The binder covers a largely hydrophobic surface on an SRPBCC family protein from Halorhabdus, where leucine, valine and alanine side chains from strands, loops and helices lie alongside accessible backbone.

Target sequence: MFTHEASICVGVPPGTGFAFLADPRNQVKITPGLVAVSATPPEDGFATRYQYELAGVTLSGQLTDSLRRPPTRLVRSLSGALDGTVRYRLTATGNGTRITCAMAIRVPRAVLNAVPTAVVETRVEQEVTATLSTLQSYLEH

Starting sequence of the 83-residue minibinder: MEDDDLDFSDPDSREFLALALGLLIFAFEQLGARMSRSERRRYNRAARETRSYLRRGRLSNDEMAARIREFRDSYERFEAARQ

The two are predicted to dock like this:
């Protein structure tokens, strides 16, 4: 299990931040590797298919919103080639919102036998950092 | 124990081979300017070829595993030389 958590502060209310994050098309805009998701979930569900590009190699699977509590909490679960969660917390501040993103990714032992763990740690850290930086840019401009 | 680490006998193992390839190619991208121009050219070409063959479905699991080992061994050599 590889984890990383970071936060940003943005000058919009929590509801604005949540509404942006809740649209899976916006998740594509802020996640550097995420290439595509289905725009319309099935009946009663928020399960969509993803295509994730890692250094030009395409990975695929299913992305499901396992928790939606507007305007403060959103959890996305990934299955398929990637296995894990992306958790968002949005907390009101005096000038807007603190948005925390926590990513937890499980990597199969067979993959870890071939790939140094530091590479995985770096990738997860970069993904969280880039997602939050891009999110801030969209919300504030 | 052994680096029989790429034993993907499970029929669905191509996804995990692809994950390993992607992570290793990413590792070389992180090396960046620490490689010489000729080394960067060589590894960029190898990565481009591997991605192209993957998209066209032209790598067997054994060929993917071989490329994973080549990338891993090269990465470890660069890391060791950096000291």
């Amino acid at each position: 299990m590889f984890t990383h958590e970071a936060s940003i502060c943005v000058g919009v209310p929590p509801g604005t931040g949540f509404a942006f994050l809740a649209d899976p098309r916006n998740q594509v805009k802020i996640t550097p590797g995420l290439v595509a998701v289905s725009a319309t979930p099935p009946e009663d569900g928020f399960a969509t298919r993803y295509q994730y590009e890692l250094a030009g190699v395409t990975l695929s699977g299913q992305l499901t919103d396992s928790l939606r509590r507007p305007p403060t909490r959103l959890v996305r679960s990934l299955s398929g080639a990637l296995d894990g969660t992306v958790r968002y917390r949005l907390t009101a501040t005096g000038n807007g919102t603190r948005i925390t993103c926590a990513m937890a990714i499980r990597v199969p032992r067979a993959v870890l036998n071939a790939v140094p763990t530091a590479v995985v740690e770096t990738r997860v850290e970069q993904e969280v950092t880039a997602t939050l930086s891009t999110l801030q840019s969209y919300l504030e401009h | 124990m052994e680096d029989d680490d790429l034993d993907f006998s499970d029929p669905d193992s191509r996804e995990f081979l692809a994950l390993a390839l992607g992570l290793l190619i990413f590792a070389f991208e992180q090396l960046g300017a620490r490689m010489s121009r000729s080394e960067r050219r060589r590894y960029n070409r190898a990565a481009r070829e591997t991605r192209s063959y993957l998209r066209r479905g032209r790598l067997s699991n054994d060929e993917m595993a071989a490329r994973i080992r080549e990338f891993r061994d090269s990465y470890e050599r660069f890391e060791a030389a950096r000291q």

All structures and binding effects here are computed, not measured. The binder's first helix spans the site, from target Leu54 and Leu59 to Val111, Val115 and Val119. Its second helix meets target residues 55 to 57, and its third lies against target Ala114 and Pro116. Each mutant is made from, and compared with, the best design so far, the incumbent.

If the binder takes on Asp5Tyr, Leu19Phe and Gln30Ser, its engagement with the target will likely be severely impaired. Tyr5 reaches target Gly80, Phe19 adds target Leu54, and Ser30 keeps the hydrogen bond to target Gln126. Binder Phe26, however, loses target Val119 and Thr122. The larger side chains may shift the helix, but no substitution can be blamed individually.

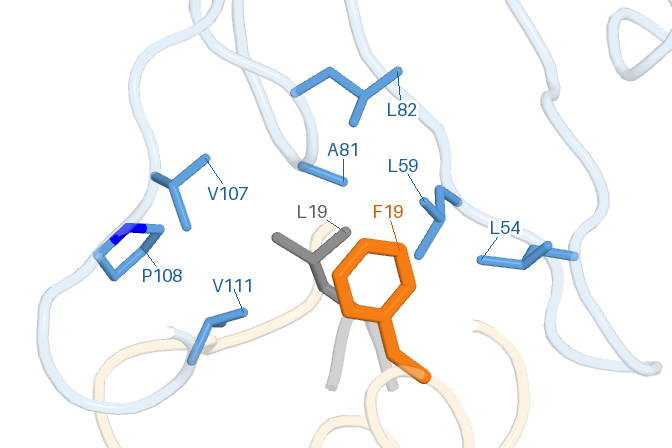
Leu19Phe, with the old side chain gray, the new one orange, and target residues including Leu54, Leu59 and Val111 blue. Dashes in these pictures mark polar contacts in a single prediction; the discussion ignores those that don't recur across predictions.

Within the binder, Met1Phe increases predicted affinity, and this mutant becomes the incumbent. Neither terminal side chain touches the target steadily. Elsewhere, binder Leu23 gains target Val120 and binder Phe26 gains target Leu54, while binder Tyr75 leaves target Val119. The contacts offer no direct explanation.

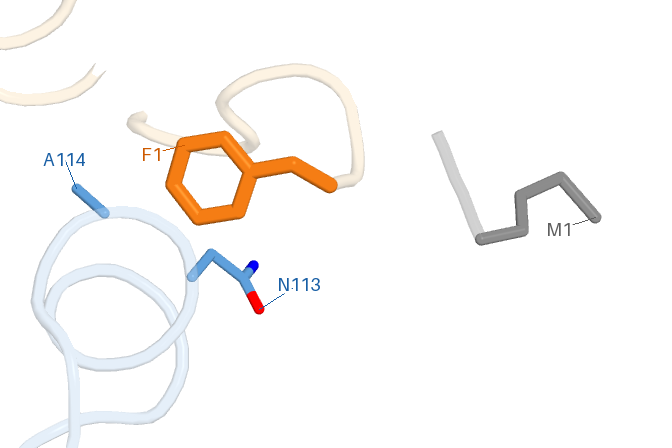
Met1Phe near target Asn113 and Ala114, with the old binder superimposed on the new pose.

Modelling says that Leu24Lys, Ile25Lys and Arg72Tyr together greatly weaken the interface. The original residues rest on target Val115, Ala55 and Ala114, respectively, whereas the mutant cannot be placed reliably. Putting charges against a nonpolar surface is a plausible cause, though the tyrosine may contribute.

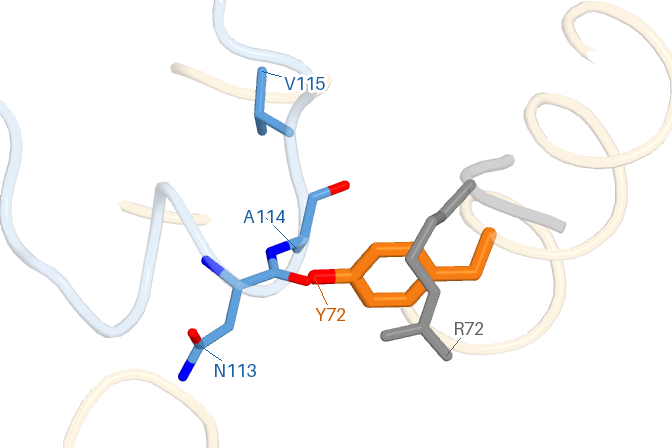
Arg72Tyr near target Asn113, Ala114 and Val115, with the mutant superimposed on the earlier pose.

For Arg51Met, the predicted consequence is that binding worsens. From the second helix, the arginine hydrogen-bonds to the backbone of target Ala55 and lies against Gly56. Methionine touches Ala55 but has no side-chain donor, which probably accounts for the loss.

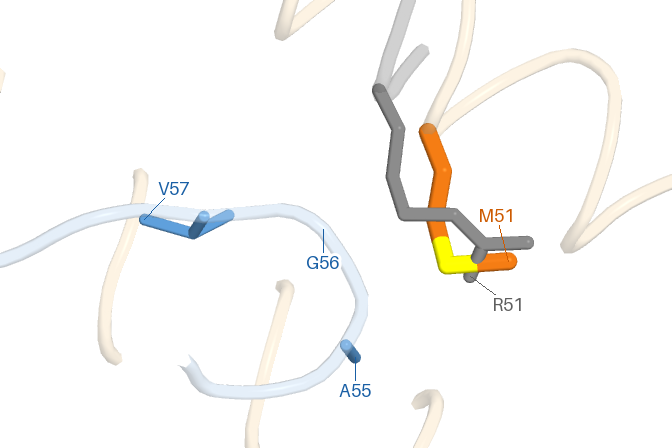
Arg51Met beside target Ala55, Gly56 and Val57.

When introduced into the incumbent, Leu23Asn is predicted to impair binding sharply. The leucine, midway along the first helix, sits among target Leu54, Val115, Val119 and Val120. Of these, asparagine retains only Val115. Its new hydrogen bond to target Arg123 apparently cannot repay the lost hydrophobic packing.

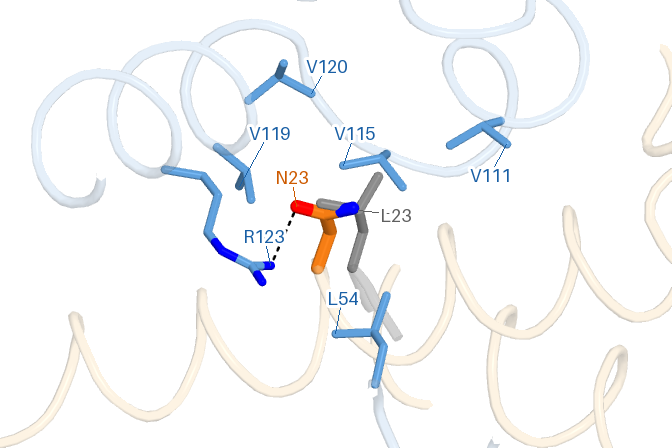
Leu23Asn among target Leu54, Val115, Val119, Val120 and Arg123.

If the binder takes on Arg51Glu, its engagement is expected to suffer. Like methionine, glutamate touches target Ala55 without bonding to its backbone. A neutral and an acidic replacement both fall short, suggesting that this position needs a hydrogen-bond donor.

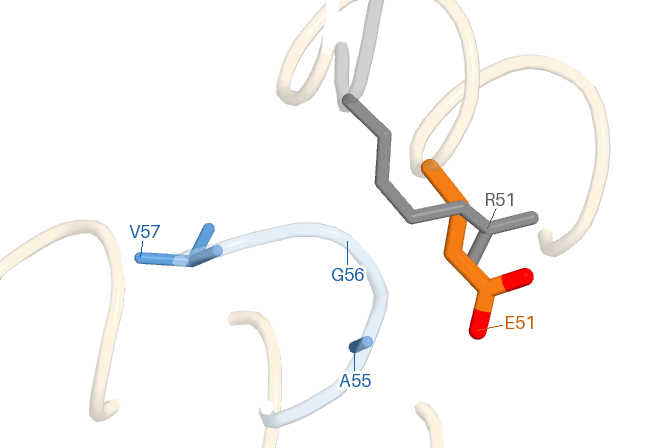
Arg51Glu beside target Ala55, Gly56 and Val57.

The Ile25Phe substitution raises computed affinity and joins Met1Phe in the incumbent. Isoleucine contacts target Ala55, whereas the longer phenylalanine reaches from the first helix to target Val57. The ring may cover that valine well enough to outweigh the contacts lost between binder Leu54 and Val57, and between binder Glu29 and Ala55.

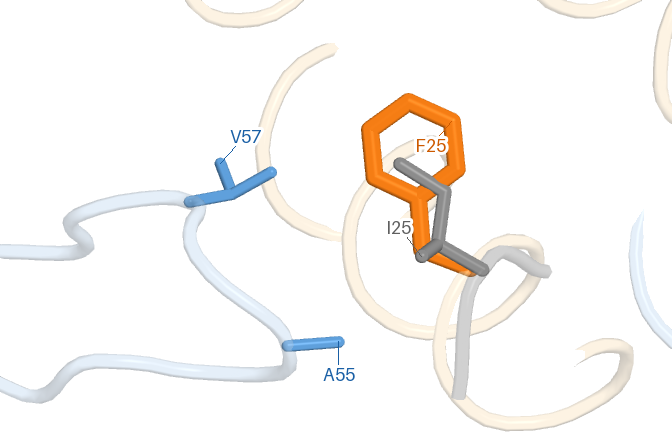
Ile25Phe beside target Ala55 and Val57.

According to the model, Phe8Leu, Leu19Tyr and Glu29Leu weaken the interface. Tyr19 keeps the leucine's partners and adds target Leu54, Ala81, Leu82 and Pro108, and Leu29 settles against target Ala55, but Leu8 gives up target Ala110. Wider contact need not mean a better fit. Burying the tyrosine hydroxyl could be costly, although its effect is not isolated.

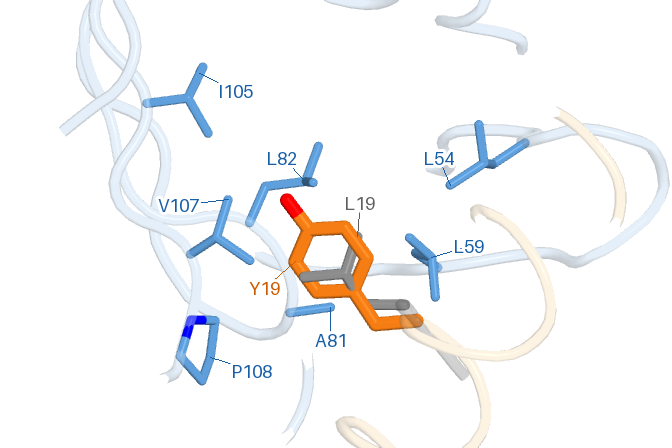
Leu19Tyr among target Leu54, Leu59, Ala81, Leu82 and Pro108.

With Ser13Met, the prediction is that binding holds, and the incumbent stays. Neither residue, early in the first helix, makes lasting contact with the target. Binder Phe8 loses target Ala110 at no evident cost.

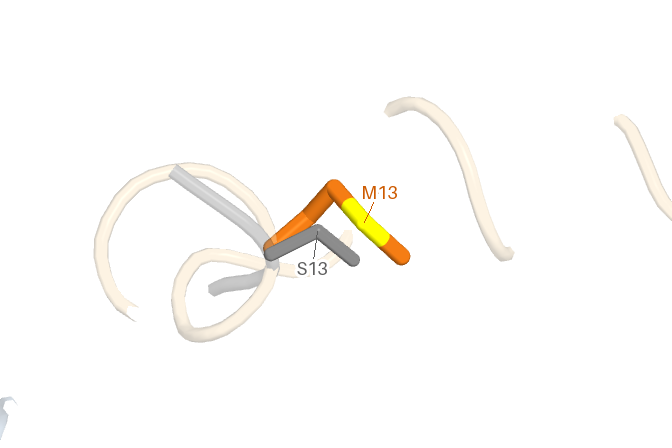
Ser13Met, with no target residue near enough to draw.

Introducing Asp5Ala has essentially no effect on predicted binding and is not retained. This loop aspartate only grazes target Ala110, so alanine removes little. The hydrogen bond from binder Gln30 to target Gln126 also disappears, suggesting that it is dispensable.

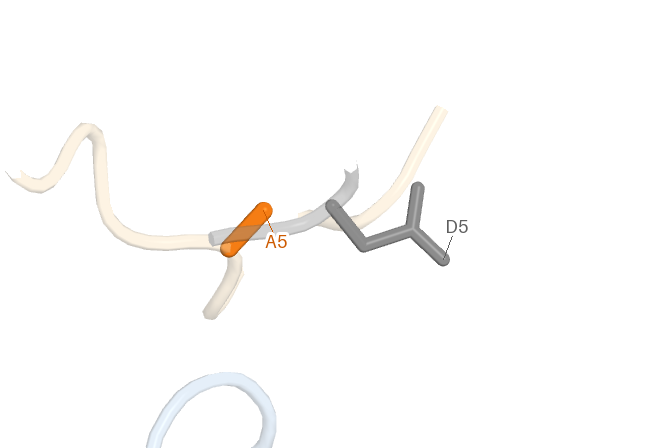
Asp5Ala, with the old binder superimposed on the new pose and no target residue near enough to draw.

If the binder takes on Glu15Thr, its engagement will likely be preserved, so the incumbent stands. The glutamate touches target Gly80 and Ala81 and hydrogen-bonds to the latter's backbone. The shorter threonine keeps only the packing against Ala81, which seems sufficient.

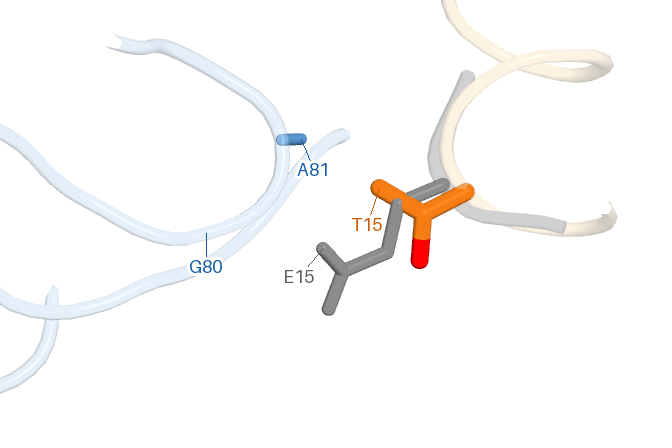
Glu15Thr beside target Gly80 and Ala81.

The Asp5Thr substitution does not appreciably alter modelled affinity and is set aside. Threonine lacks the aspartate's glancing contact with target Ala110, and binder Phe8 again leaves that alanine without apparent penalty.

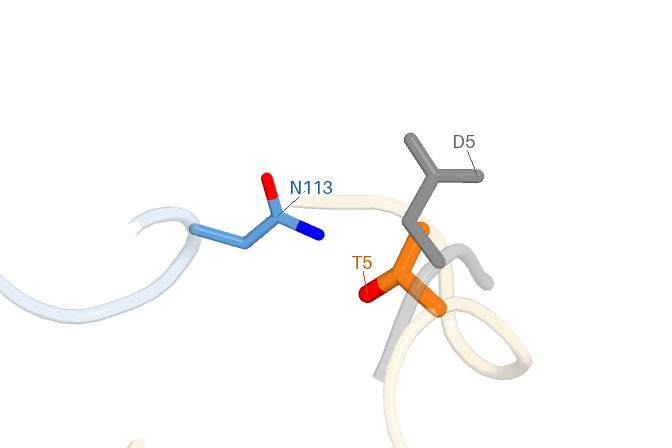
Asp5Thr near target Asn113.

Modelling indicates that Leu23Lys drastically weakens the interface. Lysine lies against target Leu54 and Val115, just as leucine does in the current incumbent, so the contacts alone do not explain the result. The likely cost is stripping water from a charged group in a hydrophobic site, consistent with the poor showing of polar asparagine.

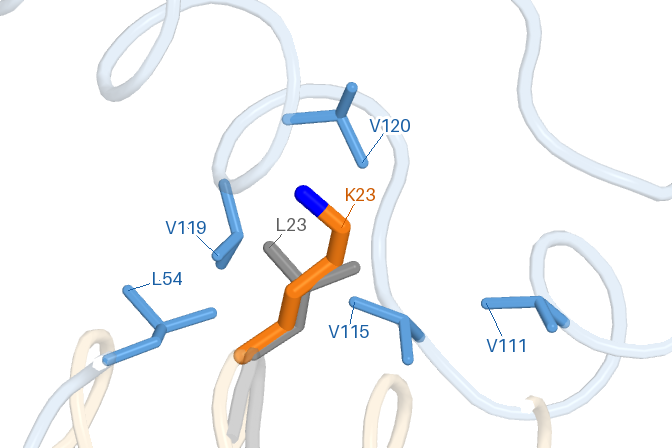
Leu23Lys among target Leu54, Val111, Val115, Val119 and Val120.

For Asp5His, the computed consequence is that binding holds, leaving the incumbent in place. Histidine brushes target Asn113 as well as Ala110. Together with alanine and threonine, it suggests that this loop position contributes little.

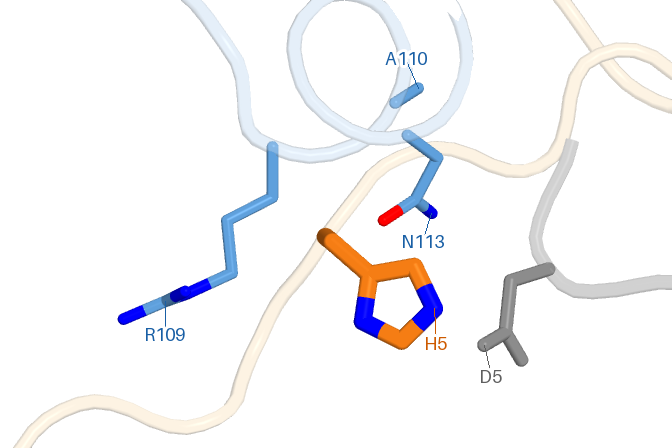
Asp5His near target Arg109, Ala110 and Asn113, with the old binder superimposed on the new pose.

When introduced together, Ala18Lys, Ile68Val and Phe78Val improve predicted binding, and all are carried forward. Where alanine scarcely reaches the target strand, Lys18 lies along target Val57 and hydrogen-bonds to the backbone of Thr58, a use for both its hydrocarbon stem and its amino group. Binder Glu15 gains a bond to the backbone of target Ser60, and binder Leu54 regains Val57. In the third helix, position 68 still only skims target Ala114, and position 78 still has no steady partner. Lysine is thus the likeliest contributor, but it is not tested alone.

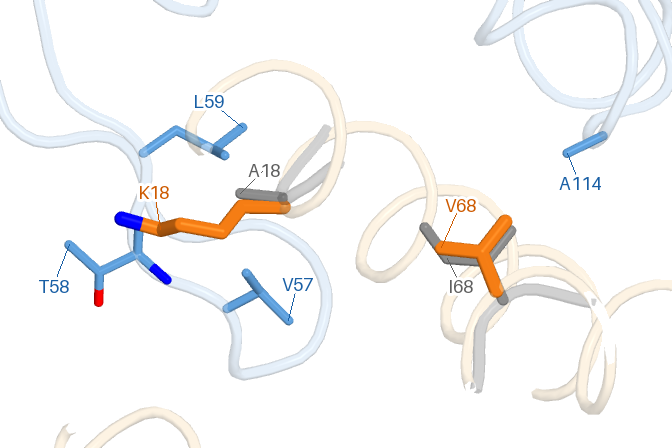
Ala18Lys and Ile68Val with target Val57, Thr58, Leu59 and Ala114.

If this new incumbent takes on Leu19Phe, Gly22Met and Arg72Tyr, its engagement is expected to be impaired. Phe19 adds target Leu82, Val107 and Pro108, and Tyr72 adds target Val115. Met22 reaches target Tyr52, Leu54, Val57 and Leu59, where glycine hardly touches the surface. Yet binder Leu23 loses target Leu54, and binder Glu15 loses target Ser60 and Ala81. The combined bulk may prop the first helix out of position.

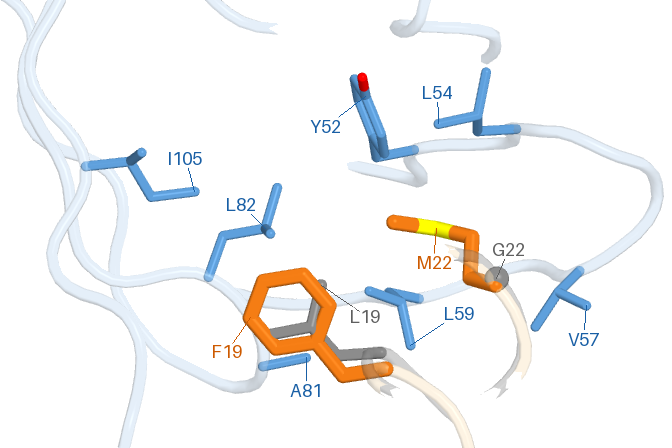
Leu19Phe and Gly22Met among target Tyr52, Leu54, Val57, Leu59 and Leu82.

Together, Lys18Leu, Phe25Gln and Tyr75Phe decrease predicted affinity. Leu18 still contacts target Val57 but cannot bond to Thr58, Gln25 only grazes the valine that the ring covered, and Phe75 keeps target Pro116. The bonds from binder Glu15 and Arg51 to the target backbone also vanish. A looser hold along the strand is a reasonable reading, though the individual effects cannot be separated.

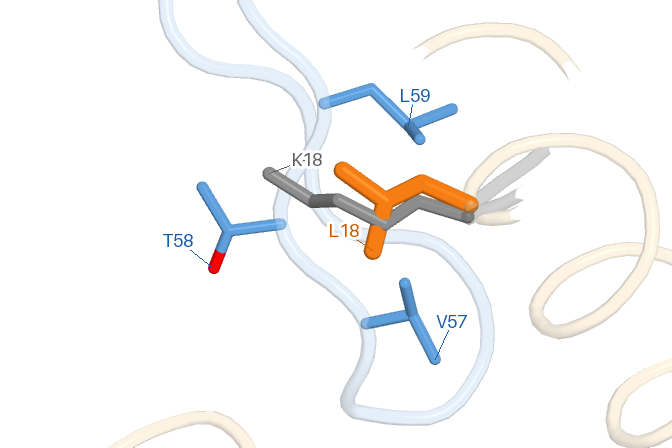
Lys18Leu beside target Val57, Thr58 and Leu59.

The model says Glu15Asp leaves the interface about as strong as before, and the incumbent is kept. The shorter aspartate still touches target Ala81 but loses the bond to target Ser60, while binder Leu19 leaves target Leu59. As with threonine, hydrogen bonding from position 15 appears optional.

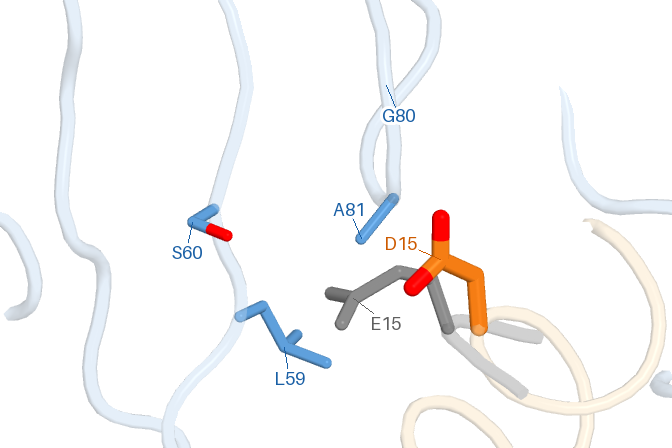
Glu15Asp near target Leu59, Ser60, Gly80 and Ala81.

The best design overall carries Met1Phe, Ala18Lys, Ile25Phe, Ile68Val and Phe78Val. It is predicted to be far better than the starting binder, and its interface is modelled with confidence.

Final sequence: FEDDDLDFSDPDSREFLKLALGLLFFAFEQLGARMSRSERRRYNRAARETRSYLRRGRLSNDEMAARVREFRDSYERVEAARQ

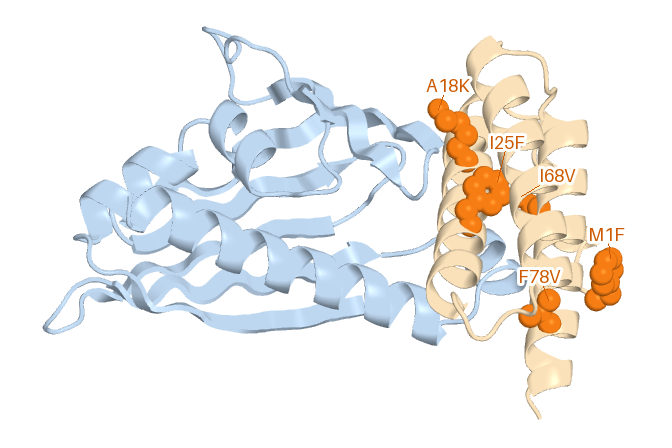
The final complex, with the target pale blue, the binder pale orange and the substituted side chains as orange spheres.

Against this target, the predictions favor a helix with a continuous hydrophobic face. Binder Leu23 is the clearest requirement, sitting among target Leu54, Val115 and Val120. Around it, binder Leu19 covers target Leu59 and Val111, binder Leu24 meets target Val115, and binder Phe26 lies along the target helix from Val119 to Gln126. An aromatic ring at binder position 25 suits target Val57. Long hydrogen-bond donors suit the neighboring backbone: binder Arg51 for target Ala55 and, less certainly, binder Lys18 for target Thr58. Binder Phe1 is favored for unclear reasons, while positions 5, 13 and 15 tolerate the single substitutions tried.

The predictions argue against polar or charged residues at binder position 23 and against removing the donor at 51. More tentatively, since the evidence comes from combined substitutions, they also disfavor lysines at 24 and 25 and extra bulk at 19 and 22.